Researcher: The target is the protein component of ribonuclease P from Gammaproteobacteria: MPRAVSASPRKPFGFPRDHRLLKPDEFRAVFRTGQRVHNRHWMLVVAPGVTGSPARLGLAVSKKCAKRAVDRNRIKRVTRDWFRHAGLQGVDIVVTGKRGVADLSKPELRDSLKRLQRRLGSS

The starting nanobody, numbered sequentially, is: QVQLVESGGGLVQAEGSLRLSCLVSGDIEIIFEMGWYRQAPGKQREFVARILSDGSTNYADSVRGRFTISKDNSKKTLYLQMGSLQPEDTAVYYCRLRSINDYWGQGTQVTVSS

Predicted structure:
């Protein structure tokens, strides 16, 4: 599948390393100190990041929530797209799927995640 | 939507005391920190005090020992108890709430006369 990408090639490839949680210690820190917001299918663990720095996203989409690689990839892709449009700064967020998340279509995943986003301190 | 409304400002003589309140209205589930900032005429807004989600507090050196920040989660209210007030404490005081977004109140005037 070509990475053609999103209609804005110069920006969407910009999920740079400083916008990602990569190391296990970084994930553990967010899980230890973060505040949890969840619904039936998603959990977000939200911790304060470095003030003035970009938000960072960690994906914790394991075989426990989605057995097939294609499902995990779909879930990760929806999550990255959500993150790129969420307008977040100065926070570290780990996103994980709960039981049953793999049964959702892309629109259902997106809508469920947007509902959770509203609870993060927007109207 | 989330709004912050400060109250408790006014005119007070030096060495006096005031208590500022900041009422948080609206639904908000994530609060990383709440705090007070102030801005005197012609100066930049400066940090006064903050309280973090774990309950720890920080103060600017200029107010340490004289000001106390606290909150009442059941009333969704942040407080700043200001004691031993001096003319240099004169400023507009702003409540800040750091969540995913930053929220600021409109400010309340504190004037300390000699």
């Amino acid at each position: 599948m070509p990475r053609a990408v999103s209609a804005s090639p110069r920006k969407p490839f910009g999920f740079p390393r400083d916008h990602r949680l990569l190391k296990p210690d970084e994930f553990r820190a967010v899980f230890r100190t973060g505040q949890r917001v969840h619904n039936r299918h998603w959990m977000l663990v939200v911790a304060p990041g470095v003030t003035g720095s970009p938000a960072r996203l960690g994906l914790a989409v394991s075989k426990k929530c989605a057995k097939r690689a294609v499902d995990r990839n779909r879930i990760k892709r929806v999550t990255r797209d959500w993150f790129r449009h969420a307008g977040l700064q100065g926070v570290d967020i780990v996103v994980t799927g709960k039981r049953g998340v793999a049964d959702l279509s892309k629109p259902e995943l997106r809508d469920s995640l947007k509902r959770l986003q509203r609870r993060l301190g927007s109207s | 939507q989330v709004q912050l409304v400060e109250s408790g400002g006014g005119l007070v003589q030096a060495e006096g005391s005031l208590r500022l309140s900041c009422l948080v209205s609206g639904d908000i589930e994530i609060i990383f920190e709440m705090g007070w900032y102030r801005q005197a005429p012609g100066k930049q807004r400066e940090f006064v005090a903050r309280i973090l989600s774990d309950g720890s507090t920080n103060y600017a050196d200029s107010v340490r020992g004289r000001f106390t920040i606290s909150k009442d989660n059941s009333k969704k209210t942040l407080y700043l108890q200001m004691g031993s007030l001096q003319p240099e404490d004169t400023a507009v005081y702003y409540c800040r709430l750091r969540s995913i977004n930053d929220y600021w109140g409109q400010g309340t005037q504190v004037t300390v006369s000699s």

Modeller: All structures and outcomes here come from computation rather than measurement.

Researcher: What does I28D/E29L/I30F do in the binder's CDR1?

Modeller: It is predicted to bind worse, so the starting design remains the reference. I28 originally touches target G121, E29 forms a salt bridge with target R119, and I30 rests against target Q35, V37 and L120. Leucine cannot keep that charge pairing, but the candidate has no reliable placement to confirm a cause.

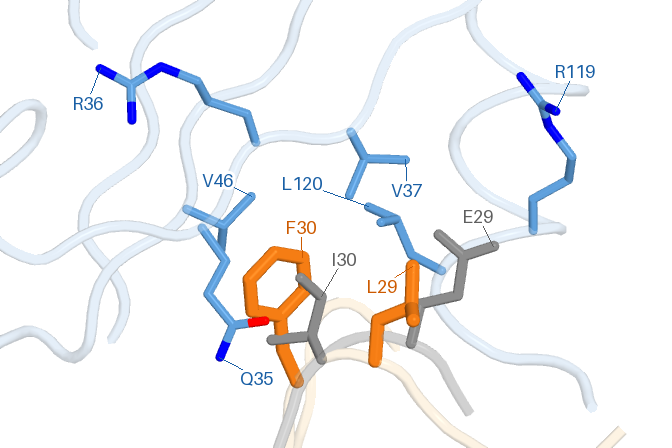
I30F and E29L near target Q35, V37, R119 and L120, with old side chains gray, new ones orange and target residues blue. Only one of the repeated predictions is pictured each time, with dashes for its possible hydrogen bonds; the discussion ignores those that don't recur across predictions.

Researcher: And I30V with Y103W in CDR3?

Modeller: Predicted binding is about the same, and neither is kept. The smaller valine shifts to target V46. Tryptophan only grazes target G121, whose backbone tyrosine hydrogen-bonds. Binder I100 gains contact with target V91, while binder S99 loses its bond to target L120.

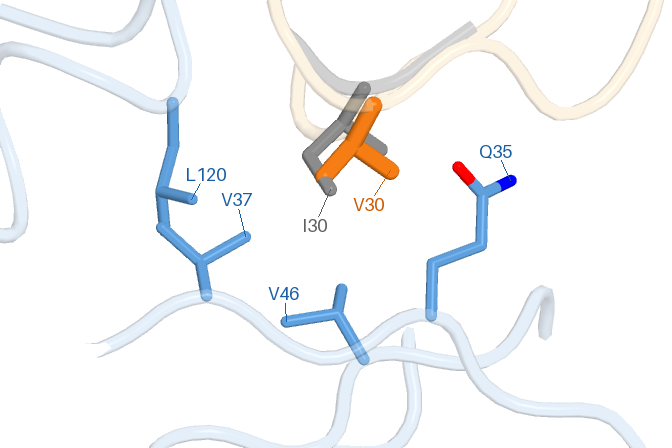
I30V among target Q35, V37, V46 and L120.

Researcher: What about D27L/F32N/Y103T?

Modeller: A predicted loss, with no dependable pose. Binder D27 has no steady contact, but F32 in CDR1 lies against target V46, A47, P48 and V91. Polar asparagine probably suits that nonpolar patch poorly, and threonine may not reach target G121.

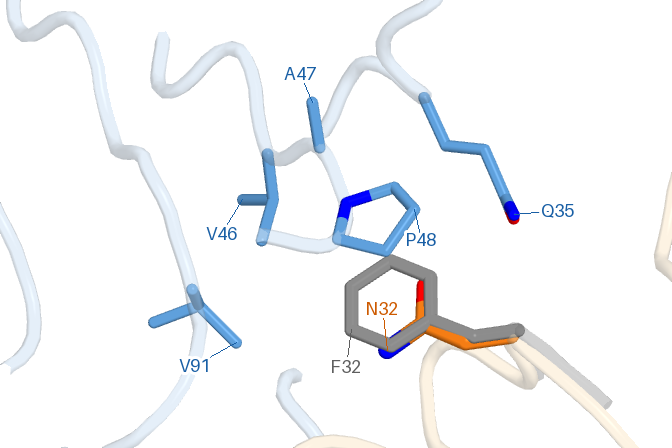
F32N overlaid on the reference pose, beside target V46, A47, P48 and V91.

Researcher: How does I30M/S53N/Y103L fare?

Modeller: Predicted affinity is lower. Flexible methionine replaces a branched packing residue, and leucine cannot supply tyrosine's hydrogen bond. S53, in CDR2, only skims target Q35 beforehand. The new contacts are uncertain.

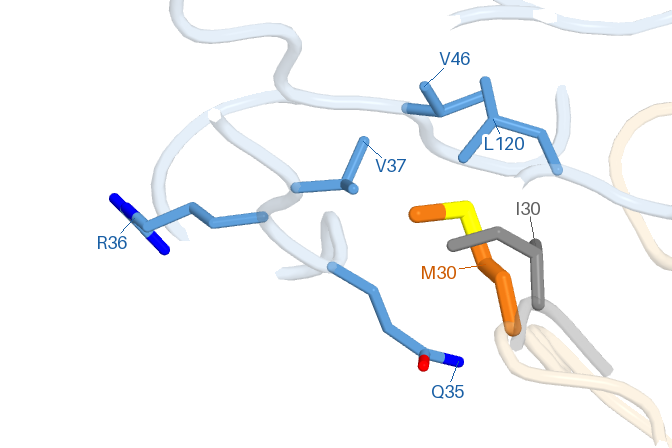
I30M near target Q35, V37, V46 and L120.

Researcher: And I28L/F32T/N101F?

Modeller: The modelled interface deteriorates, leaving no trustworthy pose. Threonine may cover too little of phenylalanine's patch, while position 101 in CDR3 gains bulk where asparagine just brushes target G121 and S122.

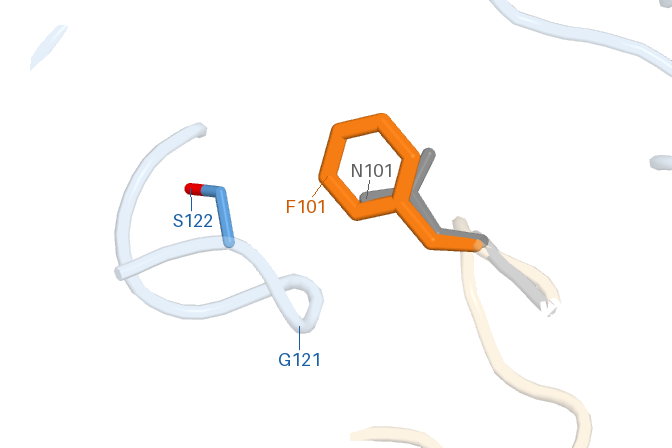
N101F overlaid on the reference pose, by target G121 and S122.

Researcher: What happens with D27H/F32Y/R98T?

Modeller: It is predicted to weaken binding. R98 in CDR3 hydrogen-bonds to target T51 and the G90 backbone, probably beyond threonine's reach. Tyrosine also brings a hydroxyl to the nonpolar patch, though the resulting arrangement is unclear.

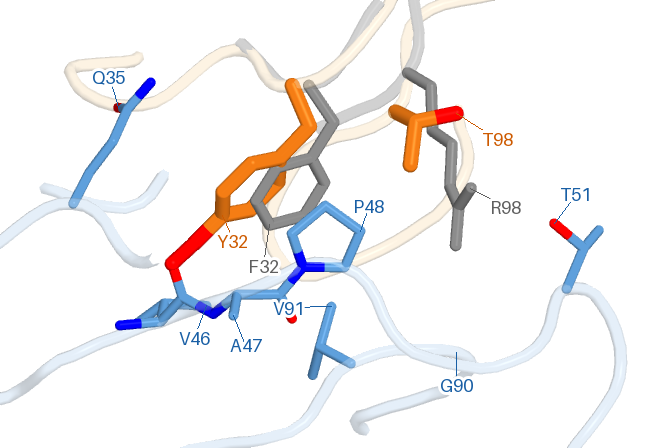
F32Y and R98T with target V46, P48, T51 and G90.

Researcher: What about D27E/S99G/I100A?

Modeller: A predicted gain, making this the reference. The longer E27 reaches target R119. G99 gives up serine's bond to the target L120 backbone, and A100 keeps contact with target L120 but not L88. Binder V2 gains target G121 and E29 gains target V37, while other CDR1 packing shifts. Smaller CDR3 residues may let the loops settle differently, but no mutation is isolated.

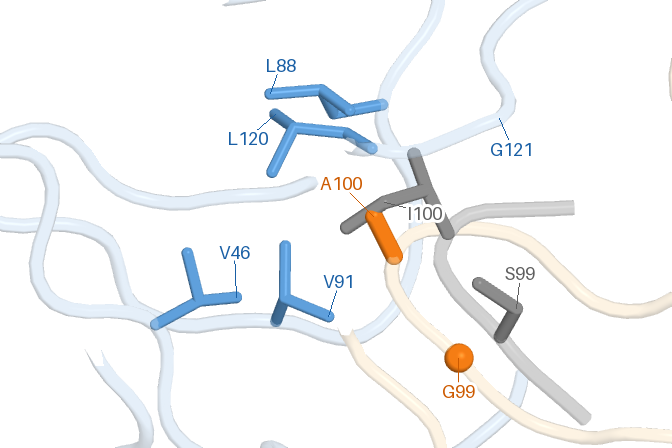
I100A and S99G near target L88, V91 and L120.

Researcher: And I30V/R101R's neighbourhood, with I30V/N101R?

Modeller: This candidate is predicted to bind better, and both mutations carry forward. V30 keeps target V46 and exchanges Q35 and V37 for L120. R101 replaces glancing contacts with a hydrogen bond to the target A86 backbone, plausibly through greater reach. Binder A100 also gains a backbone-to-backbone bond with target Q89.

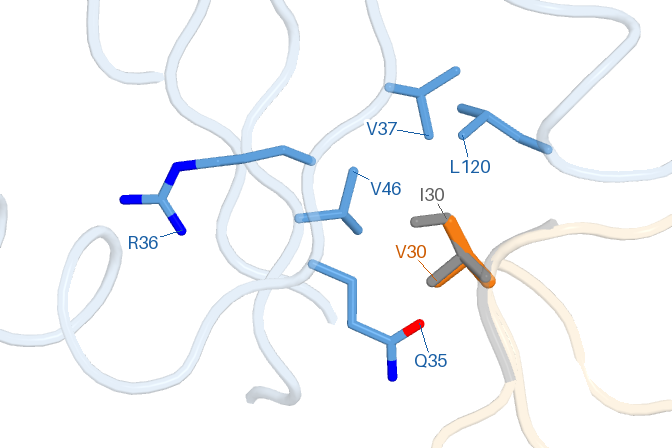
I30V beside target Q35, V37, V46 and L120.

Researcher: How about F32H/R98N/Y103T?

Modeller: Predicted affinity is far lower, and the binder cannot be placed reliably. Histidine is more polar than phenylalanine, while the shorter residues at 98 and 103 likely forfeit hydrogen bonds to target G49, T51, G90 and G121.

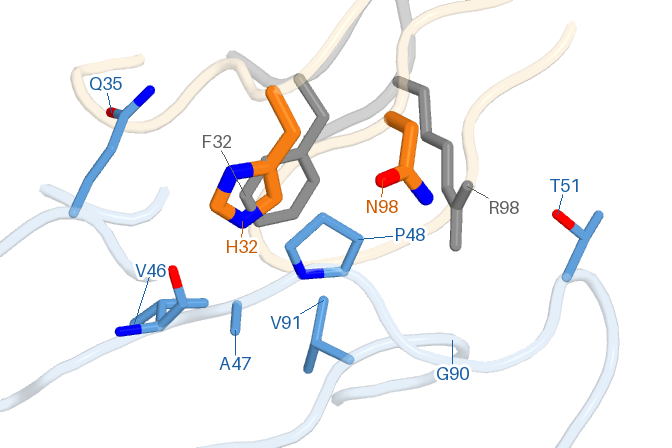
F32H and R98N near target V46, P48, T51 and G90.

Researcher: And I31T/F32Q/R98F?

Modeller: A large predicted loss, without a settled pose. Binder I31 bonds to target Q35 through its backbone, which threonine could also do. Losing the ring at 32 and the hydrogen-bonding side chain at 98 seems the likelier cause.

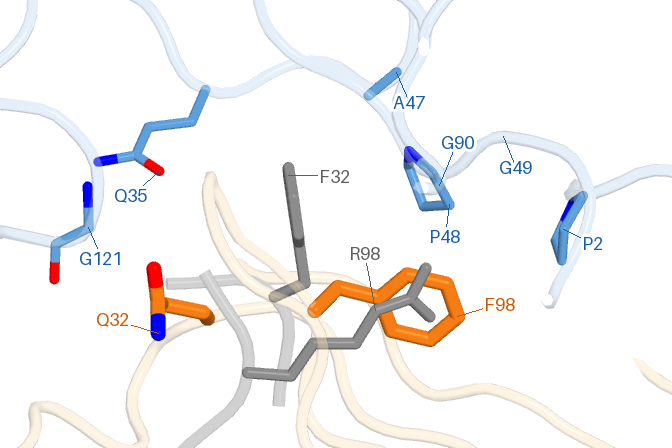
F32Q and R98F with target Q35, P48, G49 and G90.

Researcher: What does I28S/N58D/Y103W do?

Modeller: The modelled interface improves, and this becomes the reference. S28 trades packing on target G121 for a hydrogen bond to the target L120 backbone, while W103 lies against G121 instead of bonding to it. Position 58 in CDR2 makes no steady contact either way. Binder R98 and R101 lose their bonds to target G90 and A86, respectively, so the contacts explain the gain only partly.

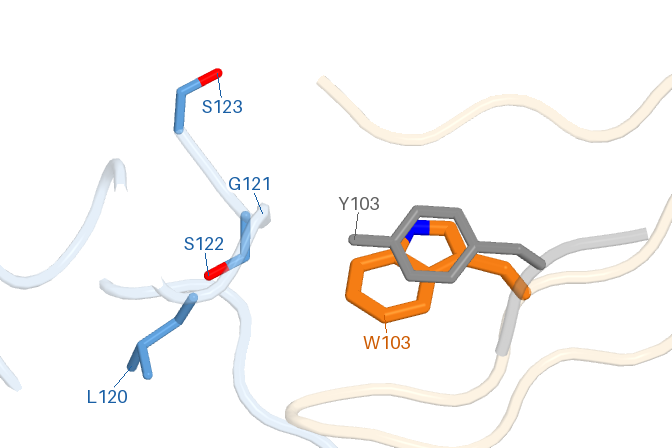
Y103W beside target L120, G121 and S122.

Researcher: What about E27T/F32P?

Modeller: It is predicted to bind much worse, with its placement unresolved. Binder E27 only brushes the target around R119, whereas F32 covers target Q35, V46, A47 and P48. Proline removes that aromatic surface and may distort CDR1.

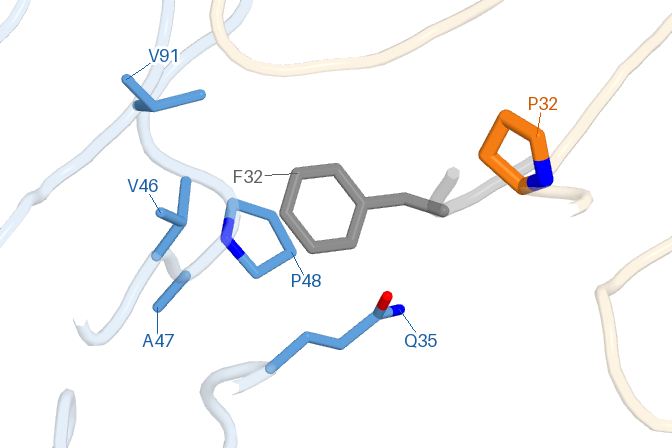
F32P overlaid on the reference pose, near target Q35, V46, A47 and P48.

Researcher: And F32T/R98F?

Modeller: The modelled interface deteriorates sharply, and no credible pose emerges. Threonine offers less packing surface, and phenylalanine's side chain cannot reproduce arginine's hydrogen bonds to target G49 and T51. Either could be responsible.

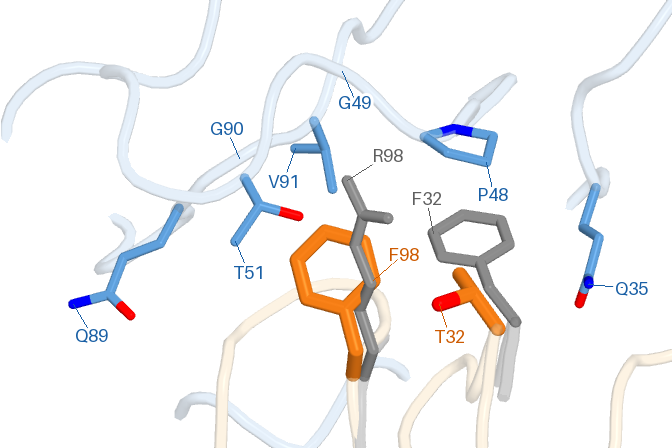
F32T and R98F overlaid on the reference pose, by target Q35, P48, G49 and T51.

Researcher: How does E29S/I31V/T57I fare?

Modeller: Predicted affinity is essentially unchanged, so the reference stays. S29 loses the salt bridge to target R119 but adds a bond to its backbone and touches target V37, perhaps compensating. V31 preserves the backbone bond to target Q35, and position 57 in CDR2 still has no steady contact.

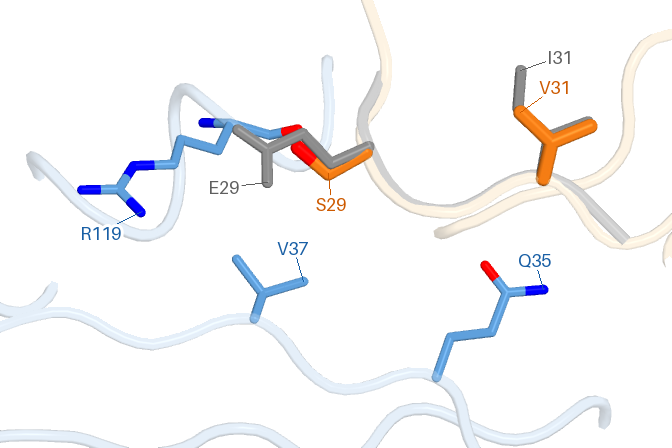
E29S and I31V with target Q35, V37 and R119.

Researcher: What about I31V/R98Y/G99T?

Modeller: It is predicted to weaken binding greatly. Tyrosine replaces the arginine that bonds to target G49 and T51, and threonine replaces a glycine lying near target Q89 and V91. That added branch might crowd or stiffen CDR3, but there is no reliable pose to check.

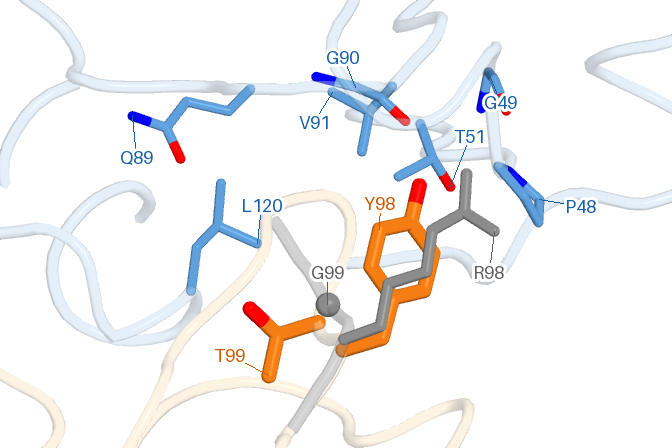
R98Y and G99T overlaid on the reference pose, near target G49, T51, Q89 and V91.

Researcher: And I31V/R98Y/D102V?

Modeller: Predicted affinity is higher, and all three join the reference. Y98 packs against target P48, T51 and G90 and hydrogen-bonds to the G49 and G90 backbones. V31 and V102 retain backbone bonds to target Q35 and Q89, respectively. The previous candidate shares I31V/R98Y, suggesting that G99T hurts, D102V helps, or both.

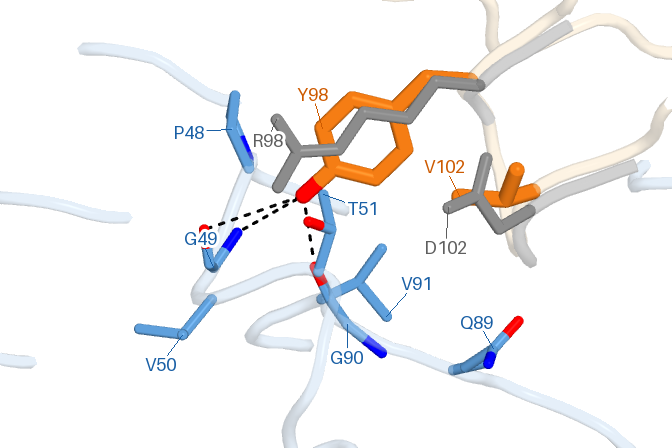
R98Y and D102V with target P48, G49, T51, Q89 and G90.

Researcher: What does E29S/R101N do?

Modeller: This pair is predicted to bind worse and is dropped. S29 again exchanges the salt bridge for a bond to target R119's backbone. N101 leaves target Q89 to bond with the G87 backbone, and binder A100 loses its bond to Q89. Since E29S appears tolerated in an earlier combination, the CDR3 change is the likelier cause.

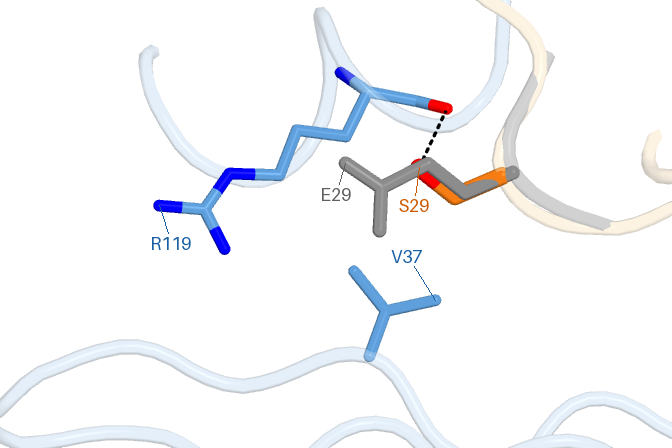
E29S beside target V37 and R119.

Researcher: How about V30T/A100K/R101Y?

Modeller: A steep predicted loss, with the new contacts undetermined. Threonine adds polarity where valine meets target V46 and L120. A long, charged lysine and an aromatic tyrosine may also disturb the segment holding target Q89.

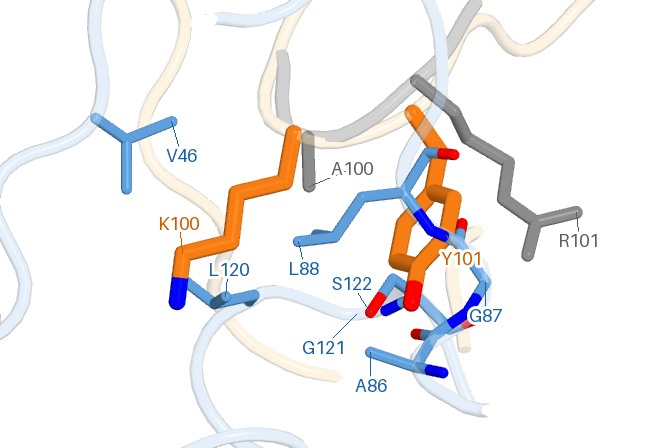
A100K and R101Y overlaid on the reference pose, near target G87, L88, L120 and S122.

Researcher: And Y98N/R101L?

Modeller: Predicted affinity is much lower. N98 keeps none of tyrosine's steady contacts, probably because it is too short. L101 moves from target Q89 to L88 and S122, and binder A100 again loses its backbone bond to Q89.

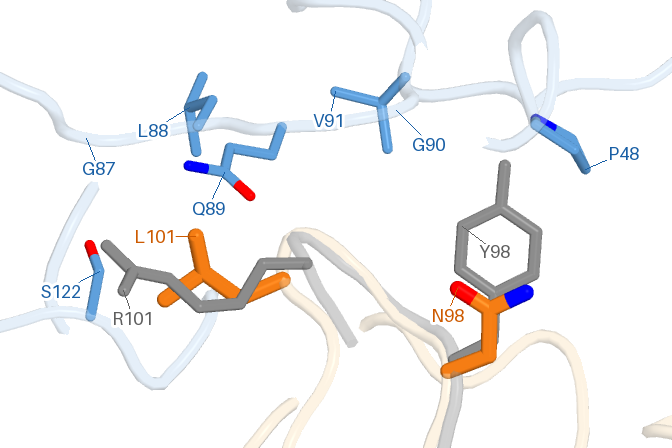
R101L and Y98N with target P48, L88, Q89, G90 and S122.

Researcher: Which design is best overall?

Modeller: The reference carrying D27E/I28S/I30V/I31V/N58D/R98Y/S99G/I100A/N101R/D102V/Y103W is predicted to bind far better than the start, with a confidently modelled interface. Its sequence is: QVQLVESGGGLVQAEGSLRLSCLVSGESEVVFEMGWYRQAPGKQREFVARILSDGSTDYADSVRGRFTISKDNSKKTLYLQMGSLQPEDTAVYYCRLYGARVWWGQGTQVTVSS

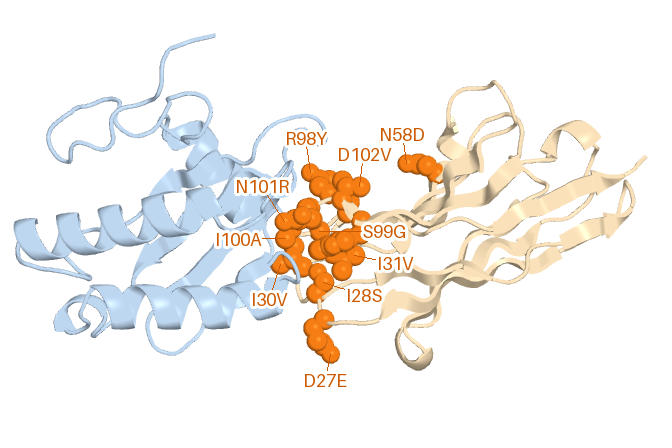
The final complex, with the target pale blue, the binder pale orange and side chains differing from the start as orange spheres.

Researcher: What does this target want from a binder?

Modeller: In CDR1, the predictions favor phenylalanine at 32 against target V46, A47 and P48, a compact nonpolar residue at 30, and a backbone bond from 31 to target Q35. Glutamate at 29 pairs with target R119, although serine may serve.

In CDR3, they favor a residue at 98 that both reaches and hydrogen-bonds to the target's G49 loop, as tyrosine and arginine do. Small residues at 99 and 100 and arginine at 101 accompany backbone bonds from 100 and 102 to target Q89, while an aromatic residue at 103 meets target G121.

They disfavor replacing F32, shortening 98 and disrupting the backbone pairing with target Q89. Because the mutations always come in groups, each single-position preference remains an inference.